Interviewer: The target is a GGDEF domain-containing protein from Vibrionaceae.

Target sequence: HHDSLTGLVNRAAFQSQASETLSQCLKAGREVCLIYLDLDSFKFINDEYGHAAGDKTLQHVASVMQRVFGSKALLARLGGDEFAILLSSQEHMQDPEHFASSLIQLIQDPIEIRPDVFHQVTTSIGGCYAKEANCTLDELMHQADMAMYEAKRSGKNQYFFIQ

Starting minibinder sequence: MTPEELLARLAELVDDVDRALRAGDPRRFDEAVARVYAFMMANNRRKLTPEEKRRYYALWFRTRALQKQ

In silico complex, binder last:
Amino acid sequence: HHDSLTGLVNRAAFQSQASETLSQCLKAGREVCLIYLDLDSFKFINDEYGHAAGDKTLQHVASVMQRVFGSKALLARLGGDEFAILLSSQEHMQDPEHFASSLIQLIQDPIEIRPDVFHQVTTSIGGCYAKEANCTLDELMHQADMAMYEAKRSGKNQYFFIQ
Amino acid sequence: MTPEELLARLAELVDDVDRALRAGDPRRFDEAVARVYAFMMANNRRKLTPEEKRRYYALWFRTRALQKQ
């Protein structure tokens, strides 16, 4: 149940695994954080440089996510240029915005889309928290989506968290 | 505003997104989407019954689907 291009968890597996993790954490009185991101101008990359360049861009983003969060976070590609991260470890929950800031910076690193041809992409990130025992994954996903929209509306290449 | 009024208003805003998409007018489409998100943010903490939430999330999901076309 992984995305074949990036190796990240796919949408269906994310919804299943995130719902389970959310339920377990909230029952134990622990907070979680959901982060959504999408790429600014991904359609342009495909249109101007072709689908292979788009695929390399998606792989770059997934690689950065894996380096920043490691194996203790649930990392997913939801489809197209949209990704999700569920944080629940004590390490990550101390300062989730720090990790969002790292994503903003590292995703901008140049991407070699063909030999000696480099491109750059930015991302808009939305984050939100769940602590109340009755919070559902749908509620958390809705909040993260609204936060991500706010990051896009406010100028892109940034993050916005709903408390 | 009652939950039924809230849901009716959100449905109208989402219908505007659909109409703008069908009209092929990118600026009108972006403005319609912005109105949906502003309304959702303004009503972010509104308490709804499970049935009302299901209707609300269906409208949110429809907006997302329209954005992917």
């Amino acid at each position: 149940h992984h995305d074949s291009l990036t190796g990240l968890v796919n949408r269906a597996a994310f919804q299943s695994q995130a719902s389970e993790t959310l339920s377990q954490c909230l029952k134990a009185g622990r907070e979680v954080c959901l982060i959504y991101l999408d790429l600014d101008s991904f359609k342009f990359i495909n249109d101007e440089y072709g689908h292979a360049a788009g695929d390399k861009t998606l792989q770059h983003v997934a690689s950065v996510m894996q380096r920043v969060f490691g194996s203790k976070a649930l990392l997913a590609r939801l489809g197209g240029d949209e990704f999700a991260i569920l944080l629940s470890s004590q390490e990550h929950m101390q300062d989730p915005e720090h990790f969002a800031s790292s994503l903003i910076q590292l995703i901008q690193d140049p991407i070699e889309i063909r030999p000696d041809v480099f491109h750059q992409v930015t991302t808009s990130i939305g984050g939100c928290y769940a602590k109340e025992a009755n919070c559902t994954l749908d509620e958390l996903m809705h909040q993260a989506d609204m936060a991500m929209y706010e990051a896009k509306r406010s100028g892109k290449n940034q993050y916005f968290f709903i408390q | 505003m009652t939950p039924e009024e809230l849901l009716a208003r959100l449905a109208e805003l989402v219908d505007d997104v659909d109409r703008a998409l069908r009209a092929g007018d990118p600026r009108r489409f972006d403005e319609a989407v912005a109105r949906v998100y502003a309304f959702m943010m303004a009503n972010n903490r509104r308490k709804l019954t499970p049935e009302e939430k299901r209707r609300y999330y269906a409208l949110w999901f429809r907006t997302r689907a329209l954005q992917k076309q």

Designer: All structures and binding effects discussed here are computed predictions rather than measurements.

Interviewer: What does Y37D do in the binder's second helix?

Designer: Tyr37 hydrogen-bonds to target Asp145 and packs against it, Met146 and Tyr149. The variant scores far below the starting design. No reliable pose emerges, probably because aspartate gives up the ring's packing and brings negative charge toward Asp145.

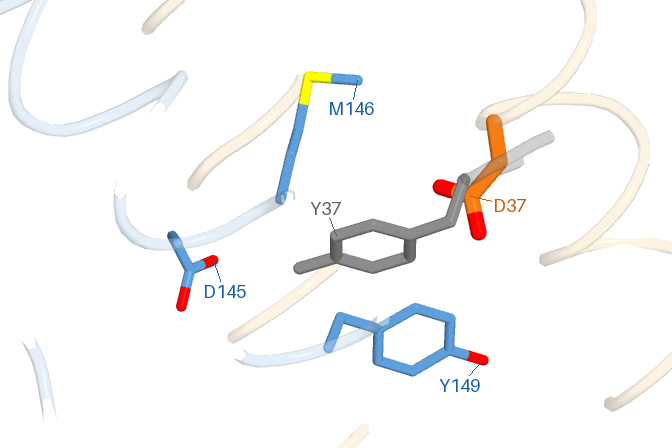
Y37D near target Asp145, Met146 and Tyr149, with the old side chain gray, the new one orange and target residues blue. Each close-up shows one of several predicted models, with close polar atoms joined by dashes; the discussion ignores those that don't recur across predictions.

Interviewer: What about R27E with V33I, in the same helix?

Designer: Arg27 has no steady target contact, while Val33 rests against target Tyr149. The pair is predicted to improve binding and becomes the parent, the design that further replacements build on. Glu27 makes no lasting contact either, and Ile33 still meets Tyr149. The larger side chain may fit that ring better, but neither replacement is isolated.

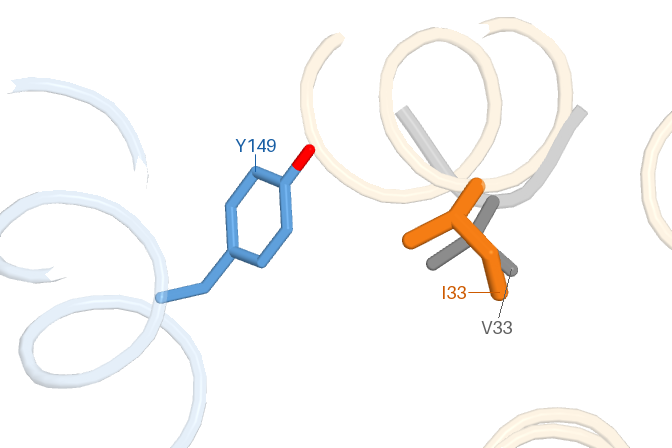
V33I beside target Tyr149.

Interviewer: And K53P, in the third helix?

Designer: Lys53 forms a salt bridge with target Glu139. The predicted effect is negative. Proline loses the bridge and, lacking a backbone amide hydrogen, may also disturb the helix.

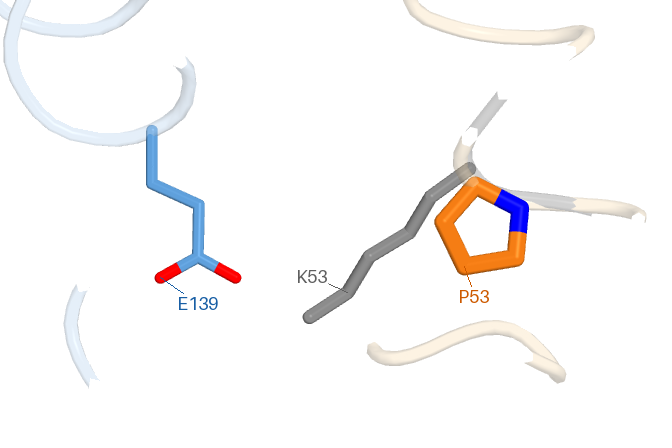
K53P near target Glu139.

Interviewer: Binder Met41, in the second helix, packs against target Met146 and Ile162. How does M41E fare?

Designer: It scores below the parent. Glu41 only grazes Met146, and binder Met40 loses its contact with that residue. A carboxylate probably suits this nonpolar patch poorly.

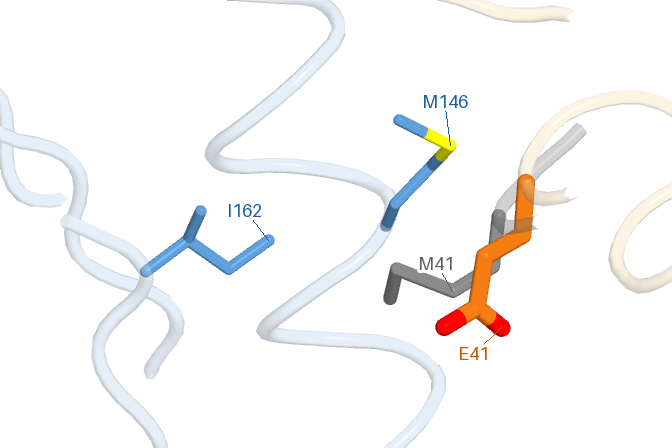
M41E near target Met146 and Ile162.

Interviewer: What happens with K53R and K68L?

Designer: In the parent, these third-helix lysines form salt bridges with target Glu139 and Glu82, respectively. The variant is far inferior by the score. Neither new residue holds a target contact, even though arginine keeps the positive charge. Losing both bridges is a plausible cause.

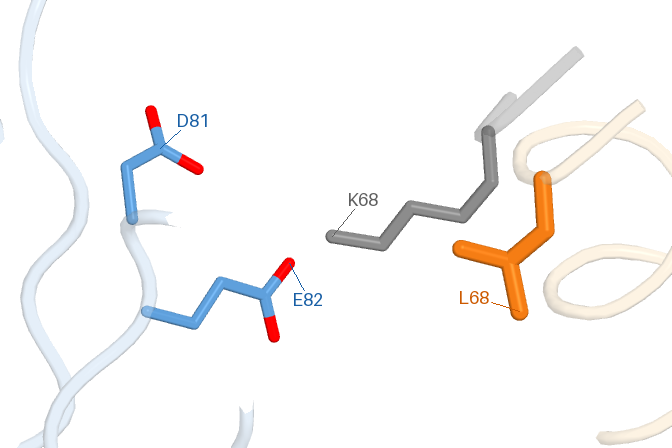
K68L near target Asp81 and Glu82.

Interviewer: Binder Ile33 lies against target Tyr149. What does I33Y give?

Designer: It is predicted to impair binding severely, with no dependable placement on the target. A site that accepts valine and isoleucine may lack room for tyrosine.

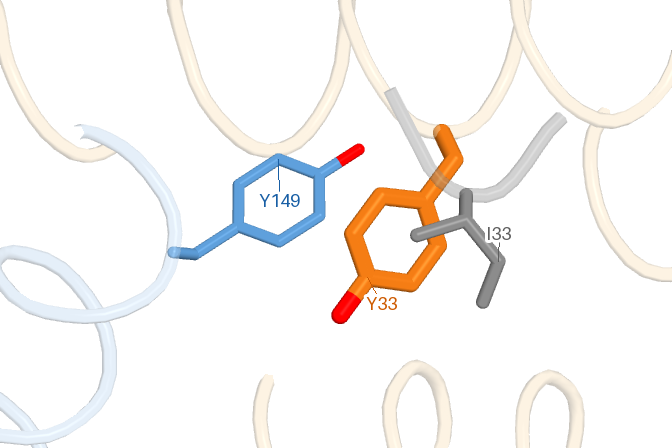
I33Y beside target Tyr149.

Interviewer: How about Y37W with W60N?

Designer: Both original residues hydrogen-bond to target Asp145. Tyr37 also covers target Met146 and Tyr149, while Trp60, in the third helix, covers Met141 and His142. The variant scores far below the parent, and its pose is uncertain. Enlarging one ring while removing the other probably disrupts the fit around Asp145.

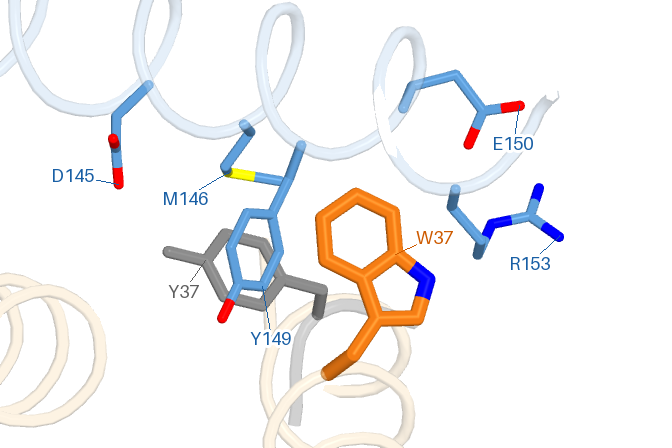
Y37W near target Asp145, Met146, Tyr149, Glu150 and Arg153.

Interviewer: And Y37V, replacing that same partner of target Asp145?

Designer: The predicted effect is strongly negative, again without a trustworthy pose. Valine is uncharged, so repulsion cannot be the whole story at this position. It probably lacks the reach for tyrosine's packing, and it has no hydroxyl to offer.

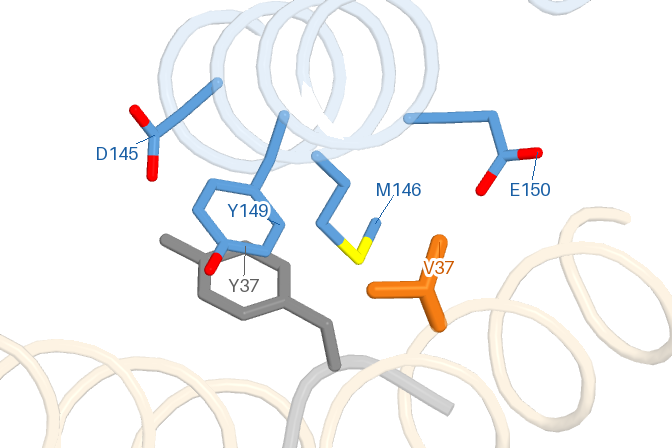
Y37V near target Asp145, Met146, Tyr149 and Glu150.

Interviewer: What do M41K and Y57R do together?

Designer: Met41 touches target Met146 and Ile162, and Tyr57, in the third helix, lies against target Asp138, Glu139 and His142. The pair is predicted to be highly damaging. No convincing pose remains. Positive charge might seem suited to the nearby acids, but both replacements may sacrifice useful packing.

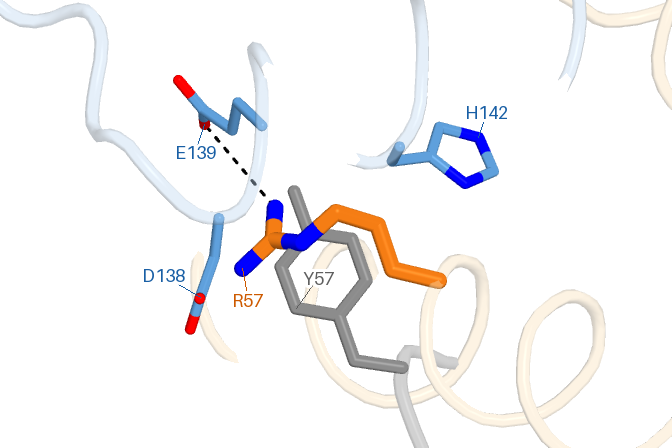
Y57R near target Asp138, Glu139 and His142.

Interviewer: What about D30Y with K53P?

Designer: Asp30, in the second helix, just brushes target Tyr149, and Lys53 pairs with target Glu139. The variant is far inferior by the score. Neither replacement keeps a steady target contact. Proline alone already scores below the parent; Tyr30 may add a cost that the contacts do not explain.

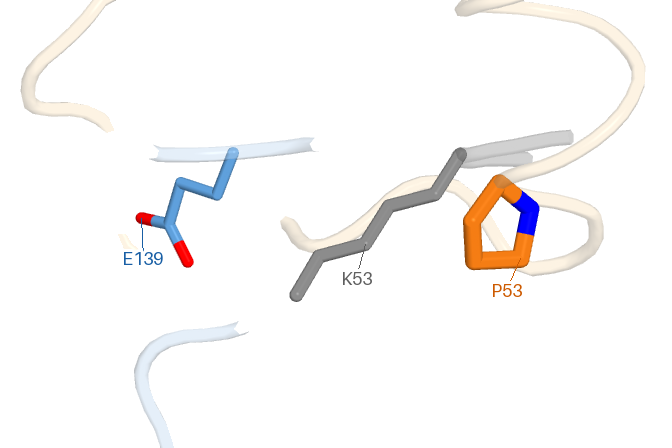
K53P near target Glu139, in the variant with D30Y.

Interviewer: And Y57L with W60E?

Designer: Tyr57 spans target Asp138, Glu139 and His142, while Trp60 packs on Met141, His142 and Asp145, hydrogen-bonding to the last. This scores far below the parent. Leu57 retains Asp138 and His142. Glu60 packs only on His142 and places its charge near Asp145, so a hydrogen bond appears to give way to repulsion.

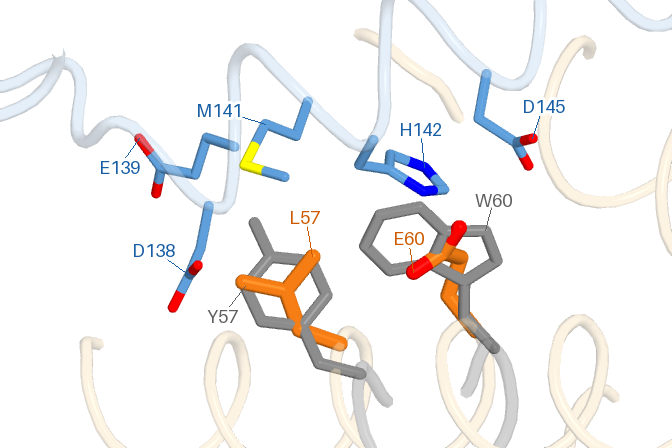
W60E and Y57L near target Asp138, Glu139, Met141, His142 and Asp145.

Interviewer: What if Y57L comes alone, replacing the same ring?

Designer: It is predicted to be advantageous and becomes the parent, which points to W60E as the previous variant's problem. Leu57 packs only on target His142, while binder Phe61 gains contact with target Asp138. Binder Tyr56 loses a hydrogen bond to His142, and binder Lys68 leaves target Glu82 and sits near the like-charged Arg11. Leucine may let the helix settle better, though these contacts do not clearly explain the gain.

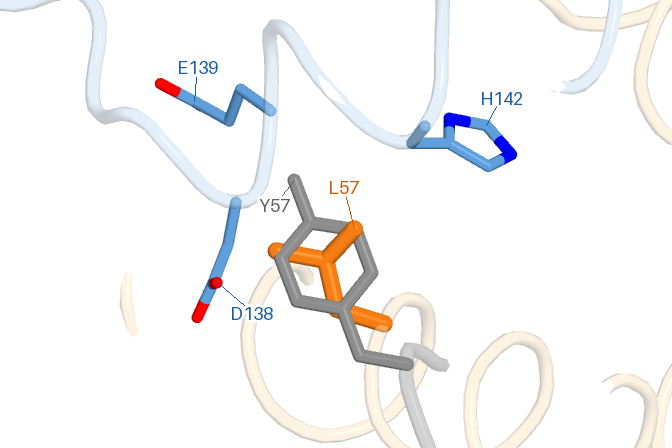
Y57L near target Asp138, Glu139 and His142.

Interviewer: How do P26A and N44W fare?

Designer: Pro26, in the second helix, has no steady target contact. Asn44, in a loop, hydrogen-bonds to target Gln143 and touches Met146. The variant scores above the parent and takes its place. Trp44 packs across target Gln143, Met146 and Ile162, and binder Tyr56 regains its hydrogen bond to His142. Broader nonpolar coverage is a likely reason, although Ala26, still without a target contact, could contribute through the fold.

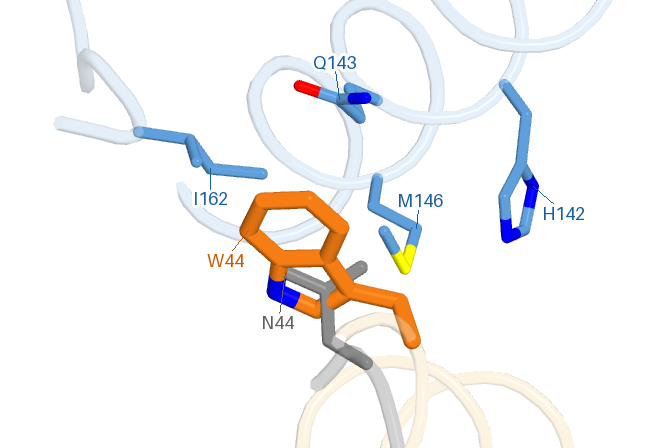
N44W near target His142, Gln143, Met146 and Ile162.

Interviewer: What about A34W with L57Y?

Designer: Ala34, in the second helix, skims target Tyr149, and Leu57 touches target His142. The predicted effect is negative. Trp34 packs on target Tyr149 and Arg153 and makes a backbone hydrogen bond with Tyr149. Tyr57 recovers its earlier contacts, but binder Phe61 loses Asp138. Undoing the leucine replacement may outweigh the added packing, though Trp34's own effect is unknown.

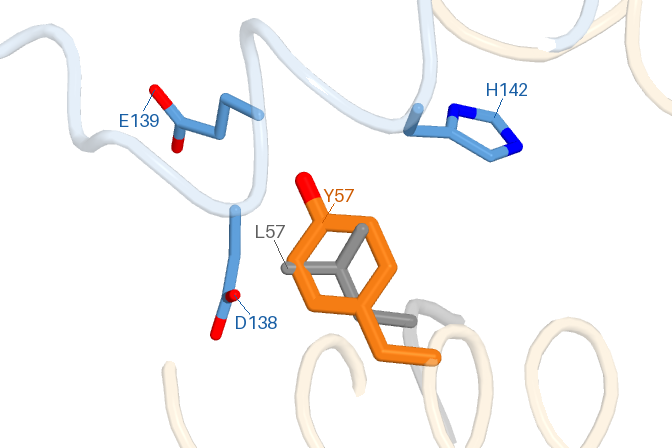
L57Y near target Asp138, Glu139 and His142.

Interviewer: And M41Y, where binder Met41 meets target Met146 and Ile162?

Designer: It is predicted to be tolerated, scoring about level with the parent, which stays. Tyr41 keeps Ile162 but loses Met146. The ring may supply enough nonpolar surface to compensate.

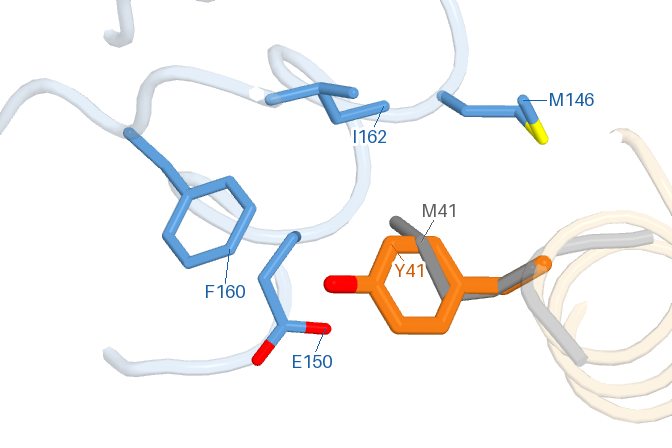
M41Y near target Met146, Glu150, Phe160 and Ile162.

Interviewer: What does Y37F do with M41L?

Designer: Tyr37 supplies packing and its hydrogen bond to target Asp145, while Met41 reaches Met146 and Ile162. The pair is predicted to impair binding greatly. Phe37 preserves the packing without the hydrogen bond, and Leu41 touches only Met146. The hydroxyl may be important, but losing Ile162 could matter too.

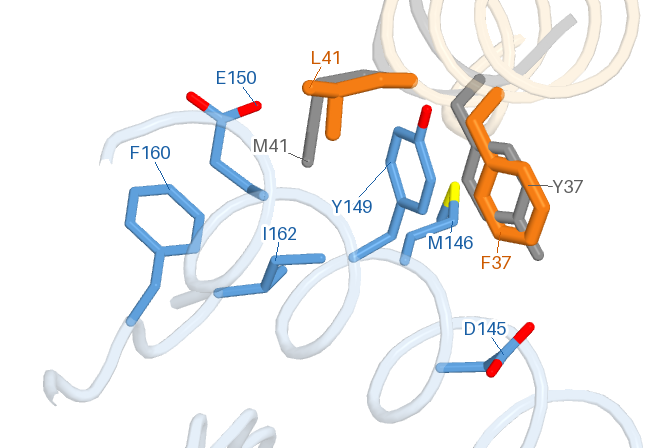
Y37F and M41L near target Asp145, Met146, Tyr149, Glu150, Phe160 and Ile162.

Interviewer: Binder Tyr56 and Leu57 both pack on target His142, with Tyr56 also hydrogen-bonding to it. What about Y56M and L57M?

Designer: They score far below the parent. Met56 hardly reaches His142, while Met57 touches target Asp138, Glu139 and His142. Binder Tyr37 loses Asp145, and binder Trp60 shifts from Met141 toward Met146 and Tyr149. A looser hold on His142 may unsettle the central contacts.

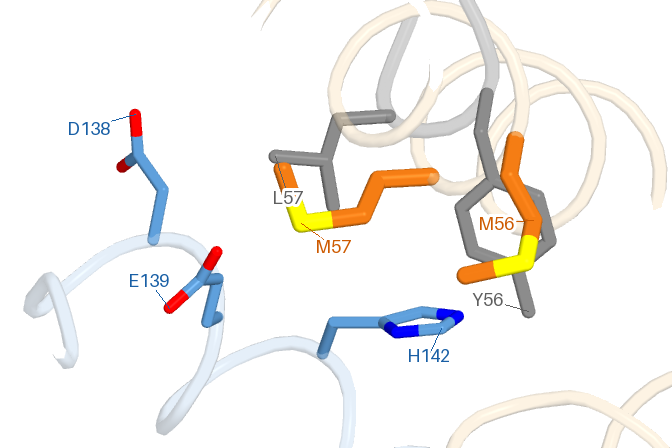
L57M and Y56M near target Asp138, Glu139 and His142.

Interviewer: And L57R with R64M?

Designer: Leu57 rests on target His142, and Arg64, further along the third helix, forms salt bridges with target Glu82 and Asp145. The predicted effect is strongly negative. Arg57 only brushes Asp138, which binder Phe61 no longer contacts, and Met64 scarcely touches Asp145. Lost charge pairing and lost packing probably both count.

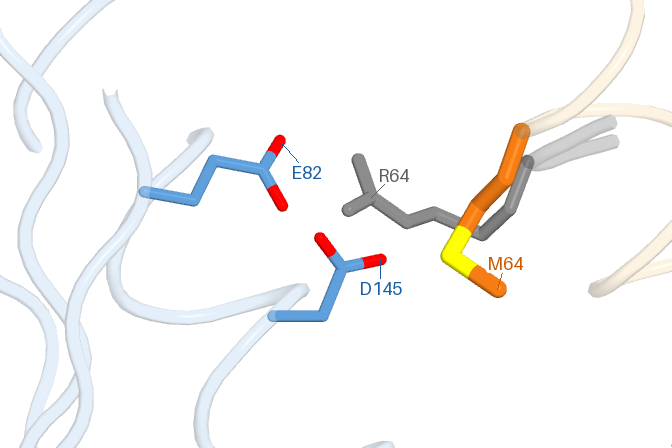
R64M near target Glu82 and Asp145.

Interviewer: How does Y37H fare with R45A?

Designer: Tyr37 holds target Asp145, Met146 and Tyr149, while Arg45, in the loop, lightly touches target Ile162 and Gln163. The variant is far inferior by the score. The pose shifts: His37 hydrogen-bonds to the target's Met146 backbone and packs on Tyr149 and Glu150, and Ala45 has no steady contact. Binder Lys53 loses its salt bridge and Tyr56 its hydrogen bond. Histidine may be too short to hold Asp145, though its effect is not isolated.

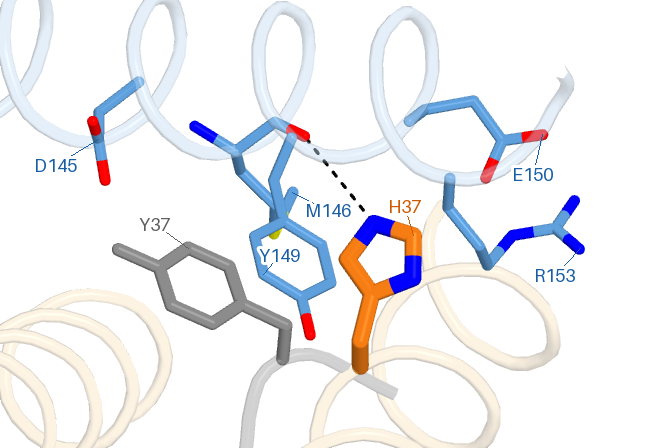
Y37H near target Asp145, Met146, Tyr149, Glu150 and Arg153.

Interviewer: Which design comes out best overall?

Designer: The one carrying P26A, R27E, V33I, N44W and Y57L. It scores far above the start and has a confidently predicted interface.

Final sequence: MTPEELLARLAELVDDVDRALRAGDAERFDEAIARVYAFMMANWRRKLTPEEKRRYLALWFRTRALQKQ

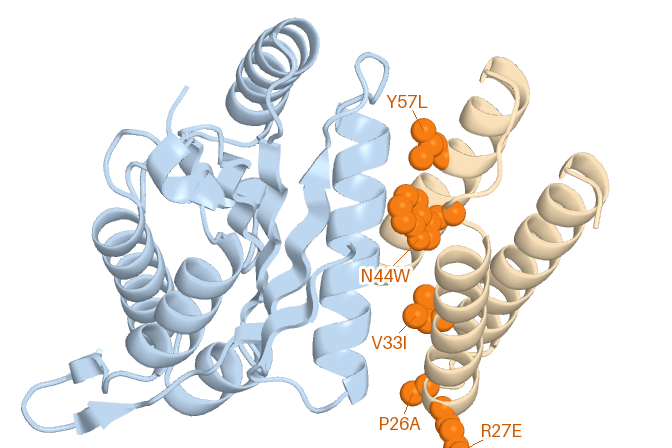
The final complex, with the target pale blue, the binder pale orange and side chains that differ from the start as orange spheres.

Interviewer: What does this target want from a binder?

Designer: The predictions favor aromatic residues along the target helix bearing His142, Asp145 and Met146. Binder Tyr37 and Trp60 both pack there and hydrogen-bond to Asp145, and every variant replacing either scores far below its parent. His142 is well served by binder Met40, Tyr56 and Leu57, with leucine preferred to tyrosine at 57.

Around target Met146 and Ile162, the predictions favor large, uncharged side chains: methionine or tyrosine at binder position 41 and probably tryptophan at 44. Against target Tyr149, position 33 suits a compact, branched residue such as isoleucine. Binder Lys53 and Arg64 supply positive partners for target Glu139, Glu82 and Asp145.

They argue against acidic side chains facing Asp145, charge at position 41, tyrosine at 33 and proline at 53. Variants with arginine at 57 also score poorly despite the nearby acids, although each carries another replacement.